# Designing a minibinder for an Oceanithermus protein

The target is the gamma-glutamylcyclotransferase AIG2-like domain-containing protein from Oceanithermus.

Target sequence: MEVAGVFAYGSLLPGERYHAVARRAGLLRRTPARLEGHRLYALPAGYPAAVPGAGAVEGELFEFRDLEAALRVLDRFEAADGLYRRVVVRVKTPAGVRRAWAYLAEAAAVARRGGVPWPSGRWRGRRA

Starting binder sequence: MQDELNYYMGIFKALGSKKKQEKFLKALRKLFKKNYEQYKKDDKALFAVFDDFDDFMNFVRTEFFEAANE

This is the structural model for those sequences.
């Protein structure tokens, strides 16, 4: 099973602060997706972090015109913070399970940043 | 920075002609060039993805024309 794209669950989602970065990366297609076995945290700086653990995180599978080029853009974006590591995960989509890159954090790092649990697992739409 | 881009994008779309849109982008380029170093300080993550100011302005131009054609 090839890696289909990047699982986005936070600031890169449509309507969120940095969606333009995903467009710059060559975003081609978006599909609703769910990352099980992970918990979402809200950081004081105003963005989320997903960490392995009991729970699920809601987001989207982003597919790109050129995945390797997209990863170079996204890695530069995420490196500015230094919190995240890029990991291959499995996400559930309406068409089945897909493999995707995700930018995930470690529990200790989230704790050091003052992260608090975000139980819904859903970042998009948290403000109406 | 994104709120500022959205503001100018709205004006750009309302201009109604490519000639006016090009003129607007020329003026906007001058404004953004004056503030570019401050923008990089204010939003390090966004500006990490651009190689230099010209790259940023090419992105702005592309986004604005795509939005006007939606």
């Amino acid at each position: 099973m090839e890696v289909a794209g990047v699982f986005a669950y936070g600031s890169l989602l449509p309507g969120e602060r940095y969606h333009a970065v995903a467009r710059r990366a060559g975003l081609l297609r978006r599909t609703p997706a769910r990352l099980e076995g992970h918990r979402l945290y809200a950081l004081p700086a105003g963005y989320p972090a997903a960490v392995p653990g009991a729970g699920a995180v809601e987001g989207e599978l982003f597919e790109f015109r050129d995945l390797e080029a997209a990863l170079r853009v996204l890695d530069r974006f995420e490196a500015a913070d230094g919190l995240y590591r890029r990991v291959v995960v499995r996400v559930k989509t309406p068409a089945g399970v897909r493999r995707a890159w995700a930018y995930l954090a470690e529990a200790a790092a989230v704790a050091r940043r003052g992260g608090v649990p975000w139980p819904s697992g859903r970042w998009r739409g948290r403000r109406a | 920075m994104q709120d500022e881009l959205n503001y100018y994008m709205g004006i750009f779309k309302a201009l109604g002609s490519k000639k006016k849109q090009e003129k607007f982008l020329k003026a906007l380029r001058k404004l953004f060039k004056k503030n570019y170093e401050q923008y990089k300080k204010d939003d390090k993550a966004l500006f990490a993805v651009f190689d230099d100011f010209d790259d940023f302005m090419n992105f702005v131009r592309t986004e604005f024309f795509e939005a006007a054609n939606e």

All structures and binding effects here come from computed models of the complex, not from measurements.

## Binder helix 3 and its surroundings

Q: What happens on mutating binder Val49 to Trp?

A: It comes out far behind in the prediction. In helix 3, Val49 rests against target Arg24, Val73 and Phe77, and its backbone hydrogen-bonds to Arg24. Tryptophan leaves the binder without a reliable placement, perhaps because its rings are too large.

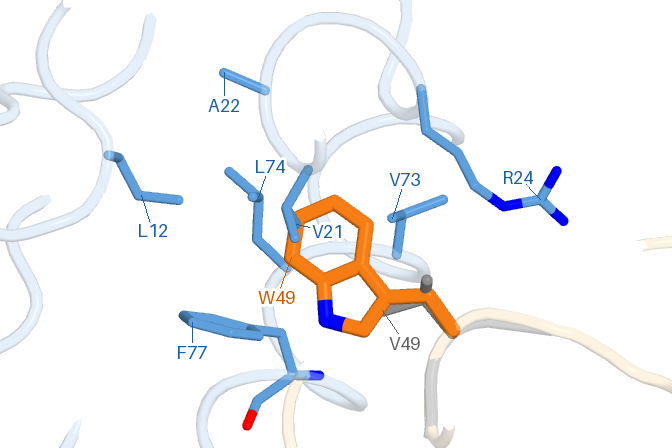
Val49 (gray) to Trp (orange), overlaid on the parent's pose, with target residues including Val21, Val73 and Phe77 in blue. The close-ups each come from a single predicted structure, whose polar contacts are dashed; the text follows the consensus of the predictions, so the two can differ.

Q: How does Phe50 to Val, in the following loop, fare?

A: The predicted effect is neutral, so the parent sequence stays. Valine loses phenylalanine's packing against target Arg24. Helix 3 also sheds contacts, while binder Glu63 reaches target Ala20 and binder Glu66 reaches target Arg23, which may compensate.

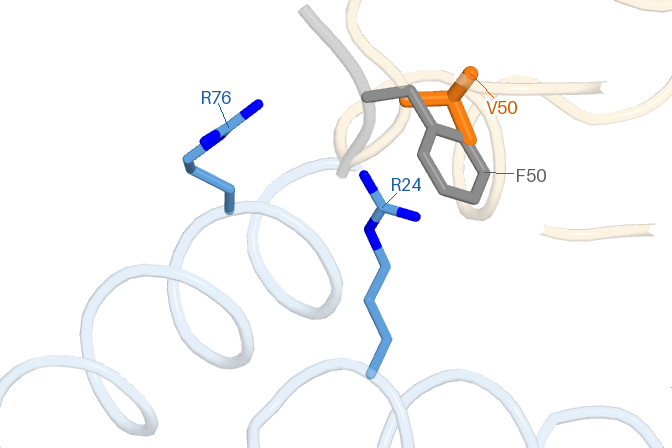
Phe50 to Val, with target Arg24 and Arg76.

Q: What does Lys44 to Gly do in helix 3?

A: The predicted effect is negative. Either residue only grazes target Ala80, so contacts do not explain this. Glycine's flexibility may weaken the helix.

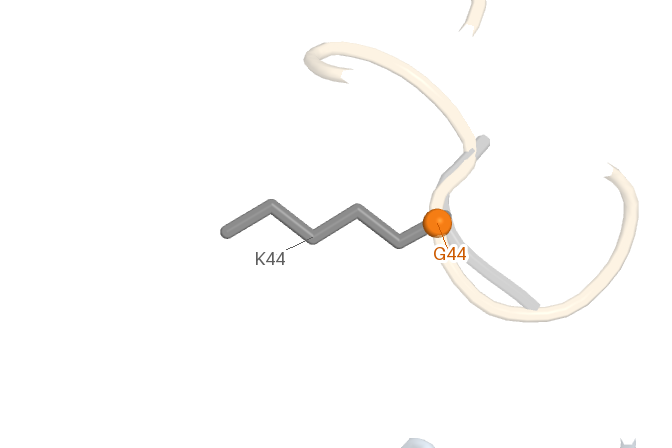
Lys44 to Gly, with no target residue near enough to draw.

Q: What about Ala48 to Arg, a turn further along?

A: This step comes out behind in the prediction. Arginine keeps alanine's backbone hydrogen bond to target Arg76, adds one to that residue's backbone, and lies against target Ala79 and Ala80. Fitting a long, positive side chain beside Arg76 may cost more than these contacts return.

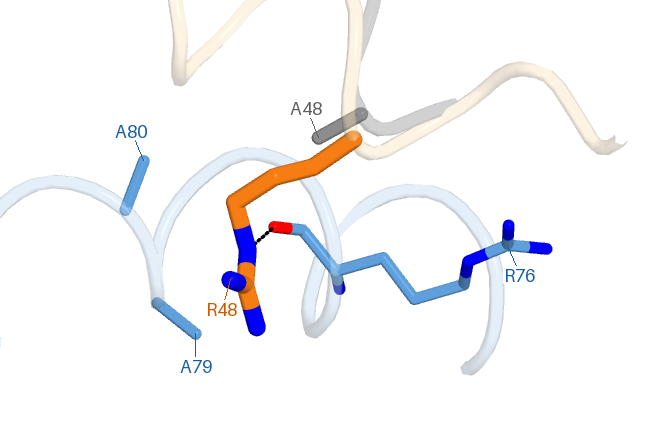
Ala48 to Arg, with target Arg76, Ala79 and Ala80.

Q: How does Tyr39 to Leu, in helix 2, compare?

A: The prediction puts it level with the parent sequence, which is retained. Neither side chain makes lasting contact with the target.

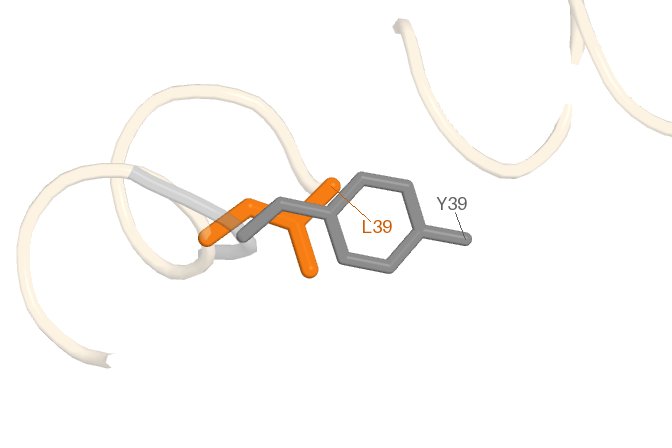
Tyr39 to Leu, with no target residue in drawing range.

Q: What follows from Val49 to Tyr?

A: The predicted effect is strongly negative. Where valine nestles against target Val73 and Phe77, tyrosine yields no dependable model of the complex. Together with tryptophan, this suggests the site cannot hold a large aromatic group.

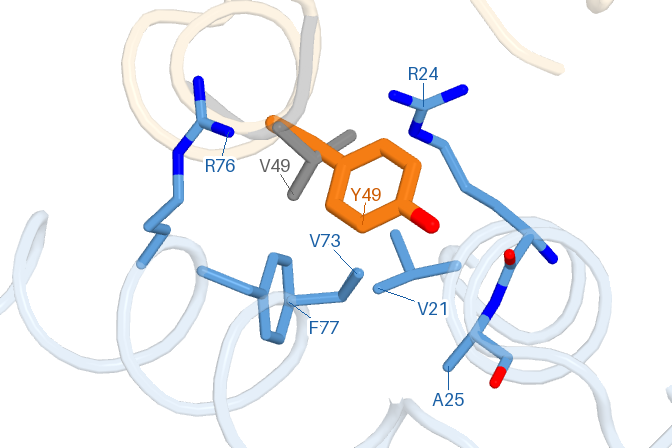
Val49 to Tyr, overlaid on the parent's pose, near target Val21, Arg24, Val73 and Phe77.

Q: Where does Ala48 to Asp land?

A: It comes out about even in the prediction and is not kept. The backbone hydrogen bond to target Arg76 gives way to a glancing contact. Binder Val49 also stops packing against target Arg24, while binder Phe59 picks up target Arg23, possibly offsetting the losses.

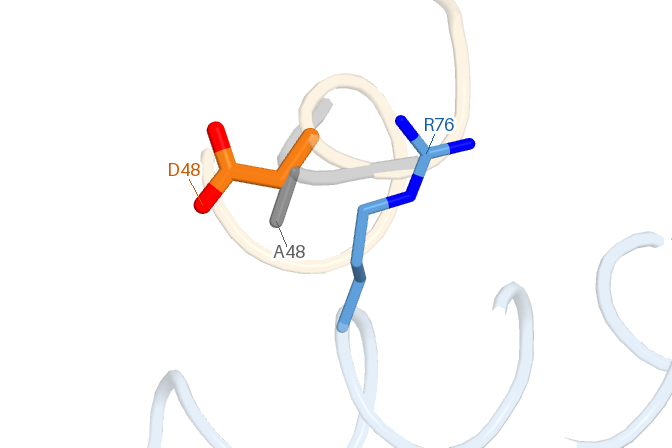
Ala48 to Asp, with target Arg76.

Q: What is the effect of Val49 to Ile?

A: It comes out ahead in the prediction and joins the parent sequence. Isoleucine preserves valine's contacts with target Arg24, Val73 and Phe77, including the backbone hydrogen bond, and also reaches target Val21. One extra carbon seems to fill spare hydrophobic space without the bulk of a ring.

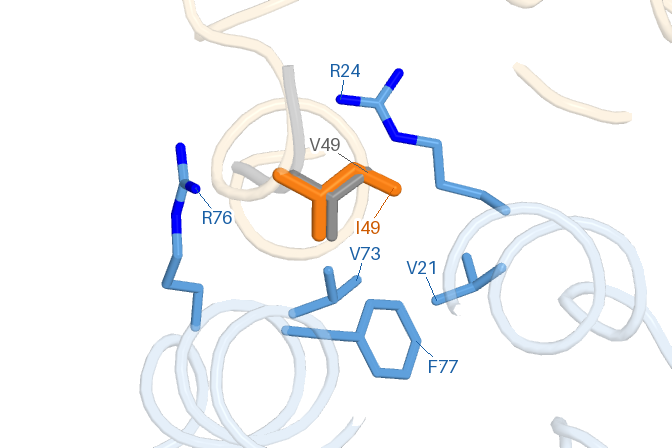
Val49 to Ile, among target Val21, Arg24, Val73 and Phe77.

## The target's Arg17 to Arg23 stretch and Arg76

Q: How does Glu63 to Asp, in binder helix 4, fare?

A: It falls far behind in the prediction. In the current parent sequence, Glu63 forms a salt bridge with target Arg23 and leans on target Ala20. The shorter aspartate keeps the bridge but loses Ala20, and binder Glu66 now pairs with Arg23 too. Reach appears to matter even when charge is preserved.

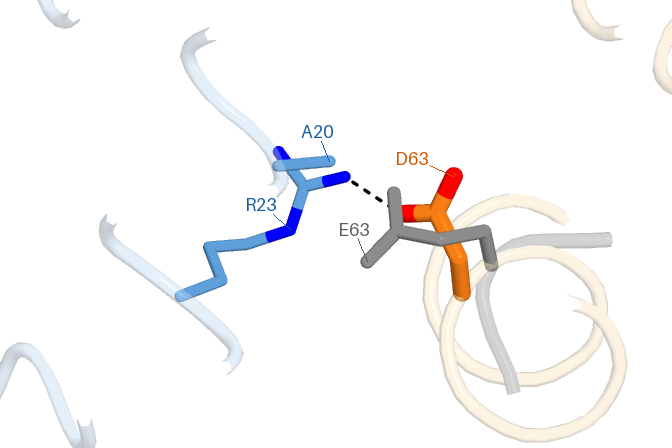
Glu63 to Asp, with target Ala20 and Arg23.

Q: What does Leu46 to Tyr do in helix 3?

A: The predicted effect is negative. Leucine at this stage only brushes target Tyr18, Val21 and Phe77. Tyrosine settles against Tyr18, and binder Glu63 adds packing with target Arg23. These added contacts do not account for the setback.

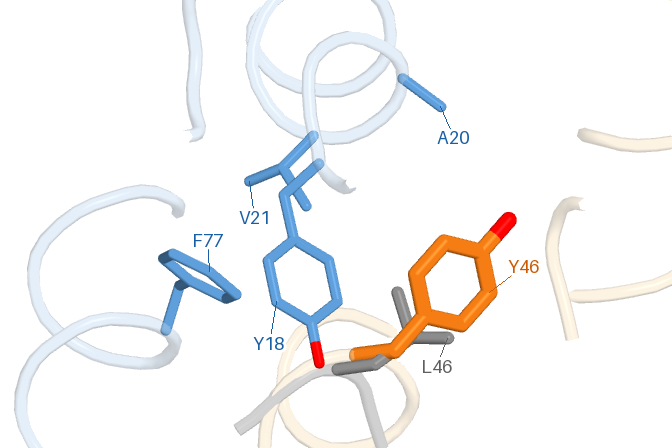
Leu46 to Tyr, near target Tyr18, Val21 and Phe77.

Q: What happens with Glu63 to Arg?

A: The mutation has a large negative predicted effect. Packing against target Ala20 survives, but this position's salt bridge to target Arg23 is gone, probably replaced by repulsion. New contacts from binder Gln2 to target Tyr18 and from binder Glu66 to Arg23 do not make up the difference.

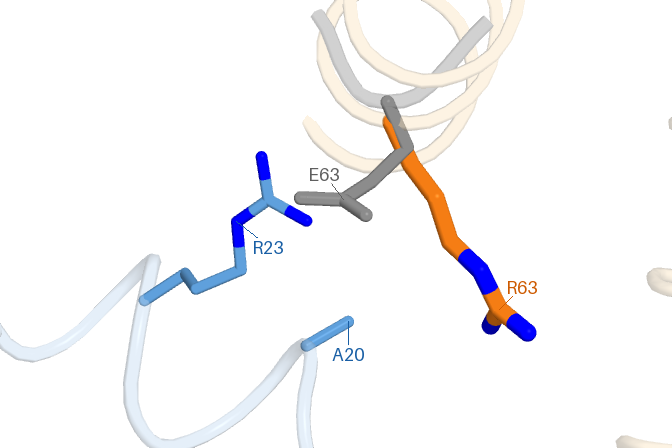
Glu63 to Arg, with target Ala20 and Arg23.

Q: How does Ala48 to Glu compare?

A: It comes out far behind in the prediction. Alanine now just skims target Arg76, and although glutamate could in principle pair with that arginine, the binder finds no convincing position. Length may be the problem, since arginine also loses ground here while the shorter aspartate is tolerated.

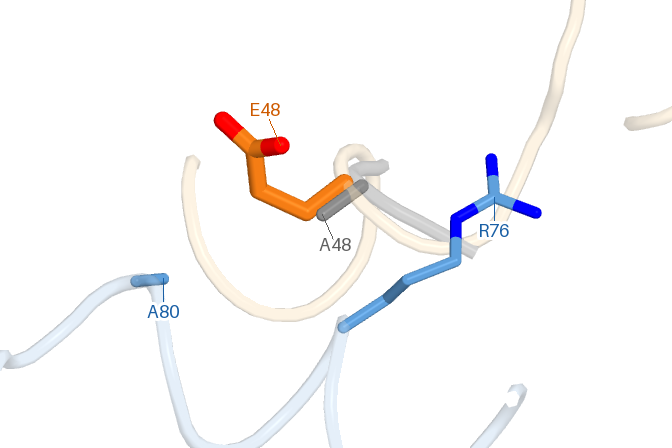
Ala48 to Glu, with target Arg76 and Ala80.

Q: What about Gln2 to Met, in helix 1?

A: The predicted effect is positive, and Met2 is carried forward. Glutamine lies against target Arg17, whereas methionine covers both Arg17 and Tyr18 in that loop. Its flexible, nonpolar side chain plausibly suits the aromatic ring. Binder Asp3 also gains a salt bridge to Arg17, which may contribute.

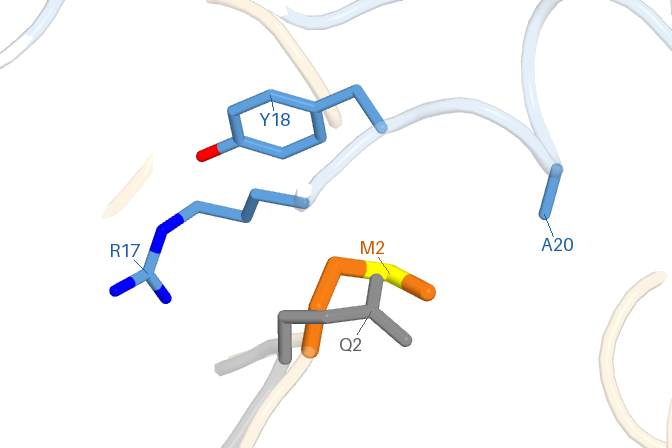
Gln2 to Met, with target Arg17, Tyr18 and Ala20.

Q: With Met2 in place, what does Glu63 to Asp do?

A: It again comes out behind in the prediction, though by less. As before, aspartate holds its salt bridge to target Arg23, binder Glu66 gains one, and the contact with target Ala20 disappears. The repeat supports a role for glutamate's length.

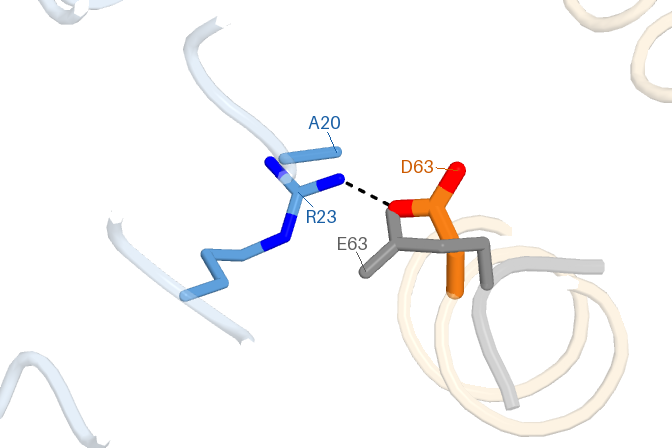
Glu63 to Asp, beside target Ala20 and Arg23.

Q: Where does Glu63 to Asn land?

A: Its predicted effect is negative. Asparagine stays against target Ala20 but trades the salt bridge with target Arg23 for side-chain and backbone hydrogen bonds. Every replacement tried here loses either the charge pair or the Ala20 packing, suggesting that glutamate is favored for supplying both.

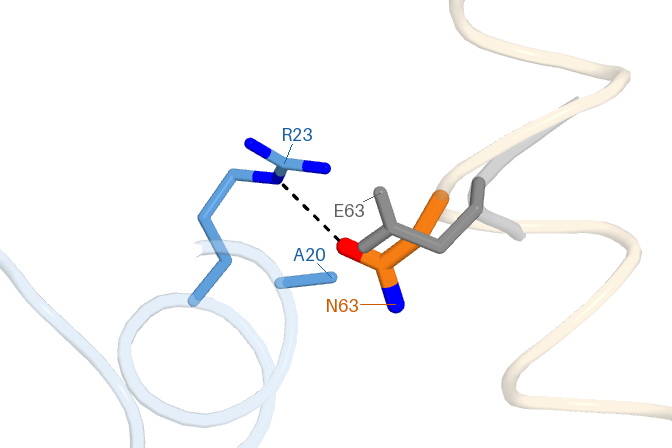
Glu63 to Asn, with target Ala20 and Arg23.

Q: What follows from Glu66 to Arg, further along helix 4?

A: This step comes out ahead in the prediction, so Arg66 enters the parent sequence. Glutamate hardly meets target Arg23, while arginine packs against it despite bringing like charges close. Arginines can stack their flat guanidinium groups, and such packing may outweigh the repulsion, though the contacts do not establish this.

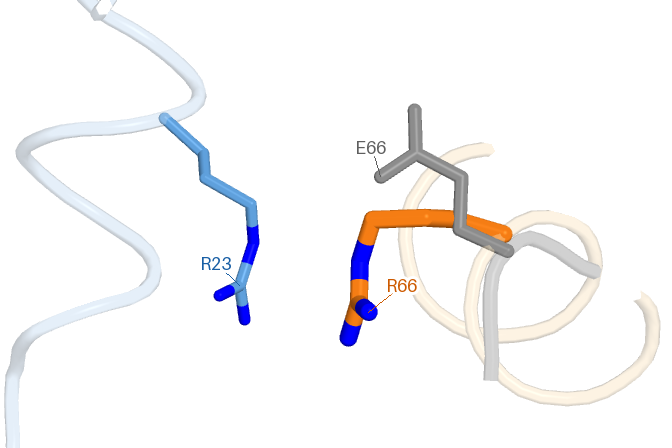
Glu66 to Arg, with target Arg23.

## The target's Val21, Val73 and Phe77 patch

Q: How does Ile49 to Met, in binder helix 3, fare?

A: The predicted effect is negative, and isoleucine stays. Methionine retains contact with target Val21 and Val73 and the backbone hydrogen bond to target Arg24. It adds packing against Arg24, and binder Ala48 regains its hydrogen bond to target Arg76, but position 49 loses target Phe77. A compact, branched side chain seems to fit this patch better.

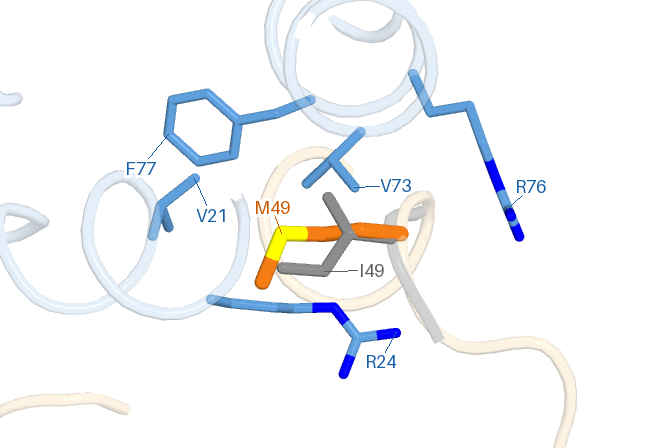
Ile49 to Met, among target Val21, Arg24, Val73 and Phe77.

## The whole interface

The best design combines Val49 to Ile, Gln2 to Met and Glu66 to Arg. It comes out far ahead of the start in the prediction, with a confidently modelled interface.

Final binder sequence: MMDELNYYMGIFKALGSKKKQEKFLKALRKLFKKNYEQYKKDDKALFAIFDDFDDFMNFVRTEFFRAANE

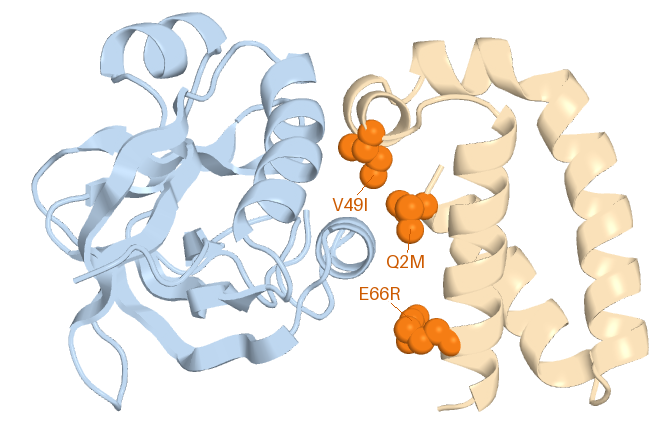
The final complex, with the target pale blue, the binder pale orange and side chains that differ from the start as orange spheres.

The predictions favor a medium-sized, branched hydrophobic residue at binder position 49, where isoleucine meets target Val21, Val73 and Phe77. They favor methionine at position 2 against target Arg17 and Tyr18, glutamate at 63 spanning target Ala20 and Arg23, and arginine at 66 alongside Arg23.

Around these, binder Asp3, Asp51 and Asp55 form salt bridges with target Arg17, Arg76 and Arg24, respectively. Binder Asp43 hydrogen-bonds to target Tyr18, binder Ala45 meets target Phe77, and binder Phe59 covers target Ala20 and Arg24. None of these binder positions is varied, so their individual importance is untested.

The predictions disfavor large aromatics or methionine at binder position 49, long charged side chains at 48, tyrosine at 46, glycine at 44, and shortening, neutralizing or reversing the charged side chain at 63.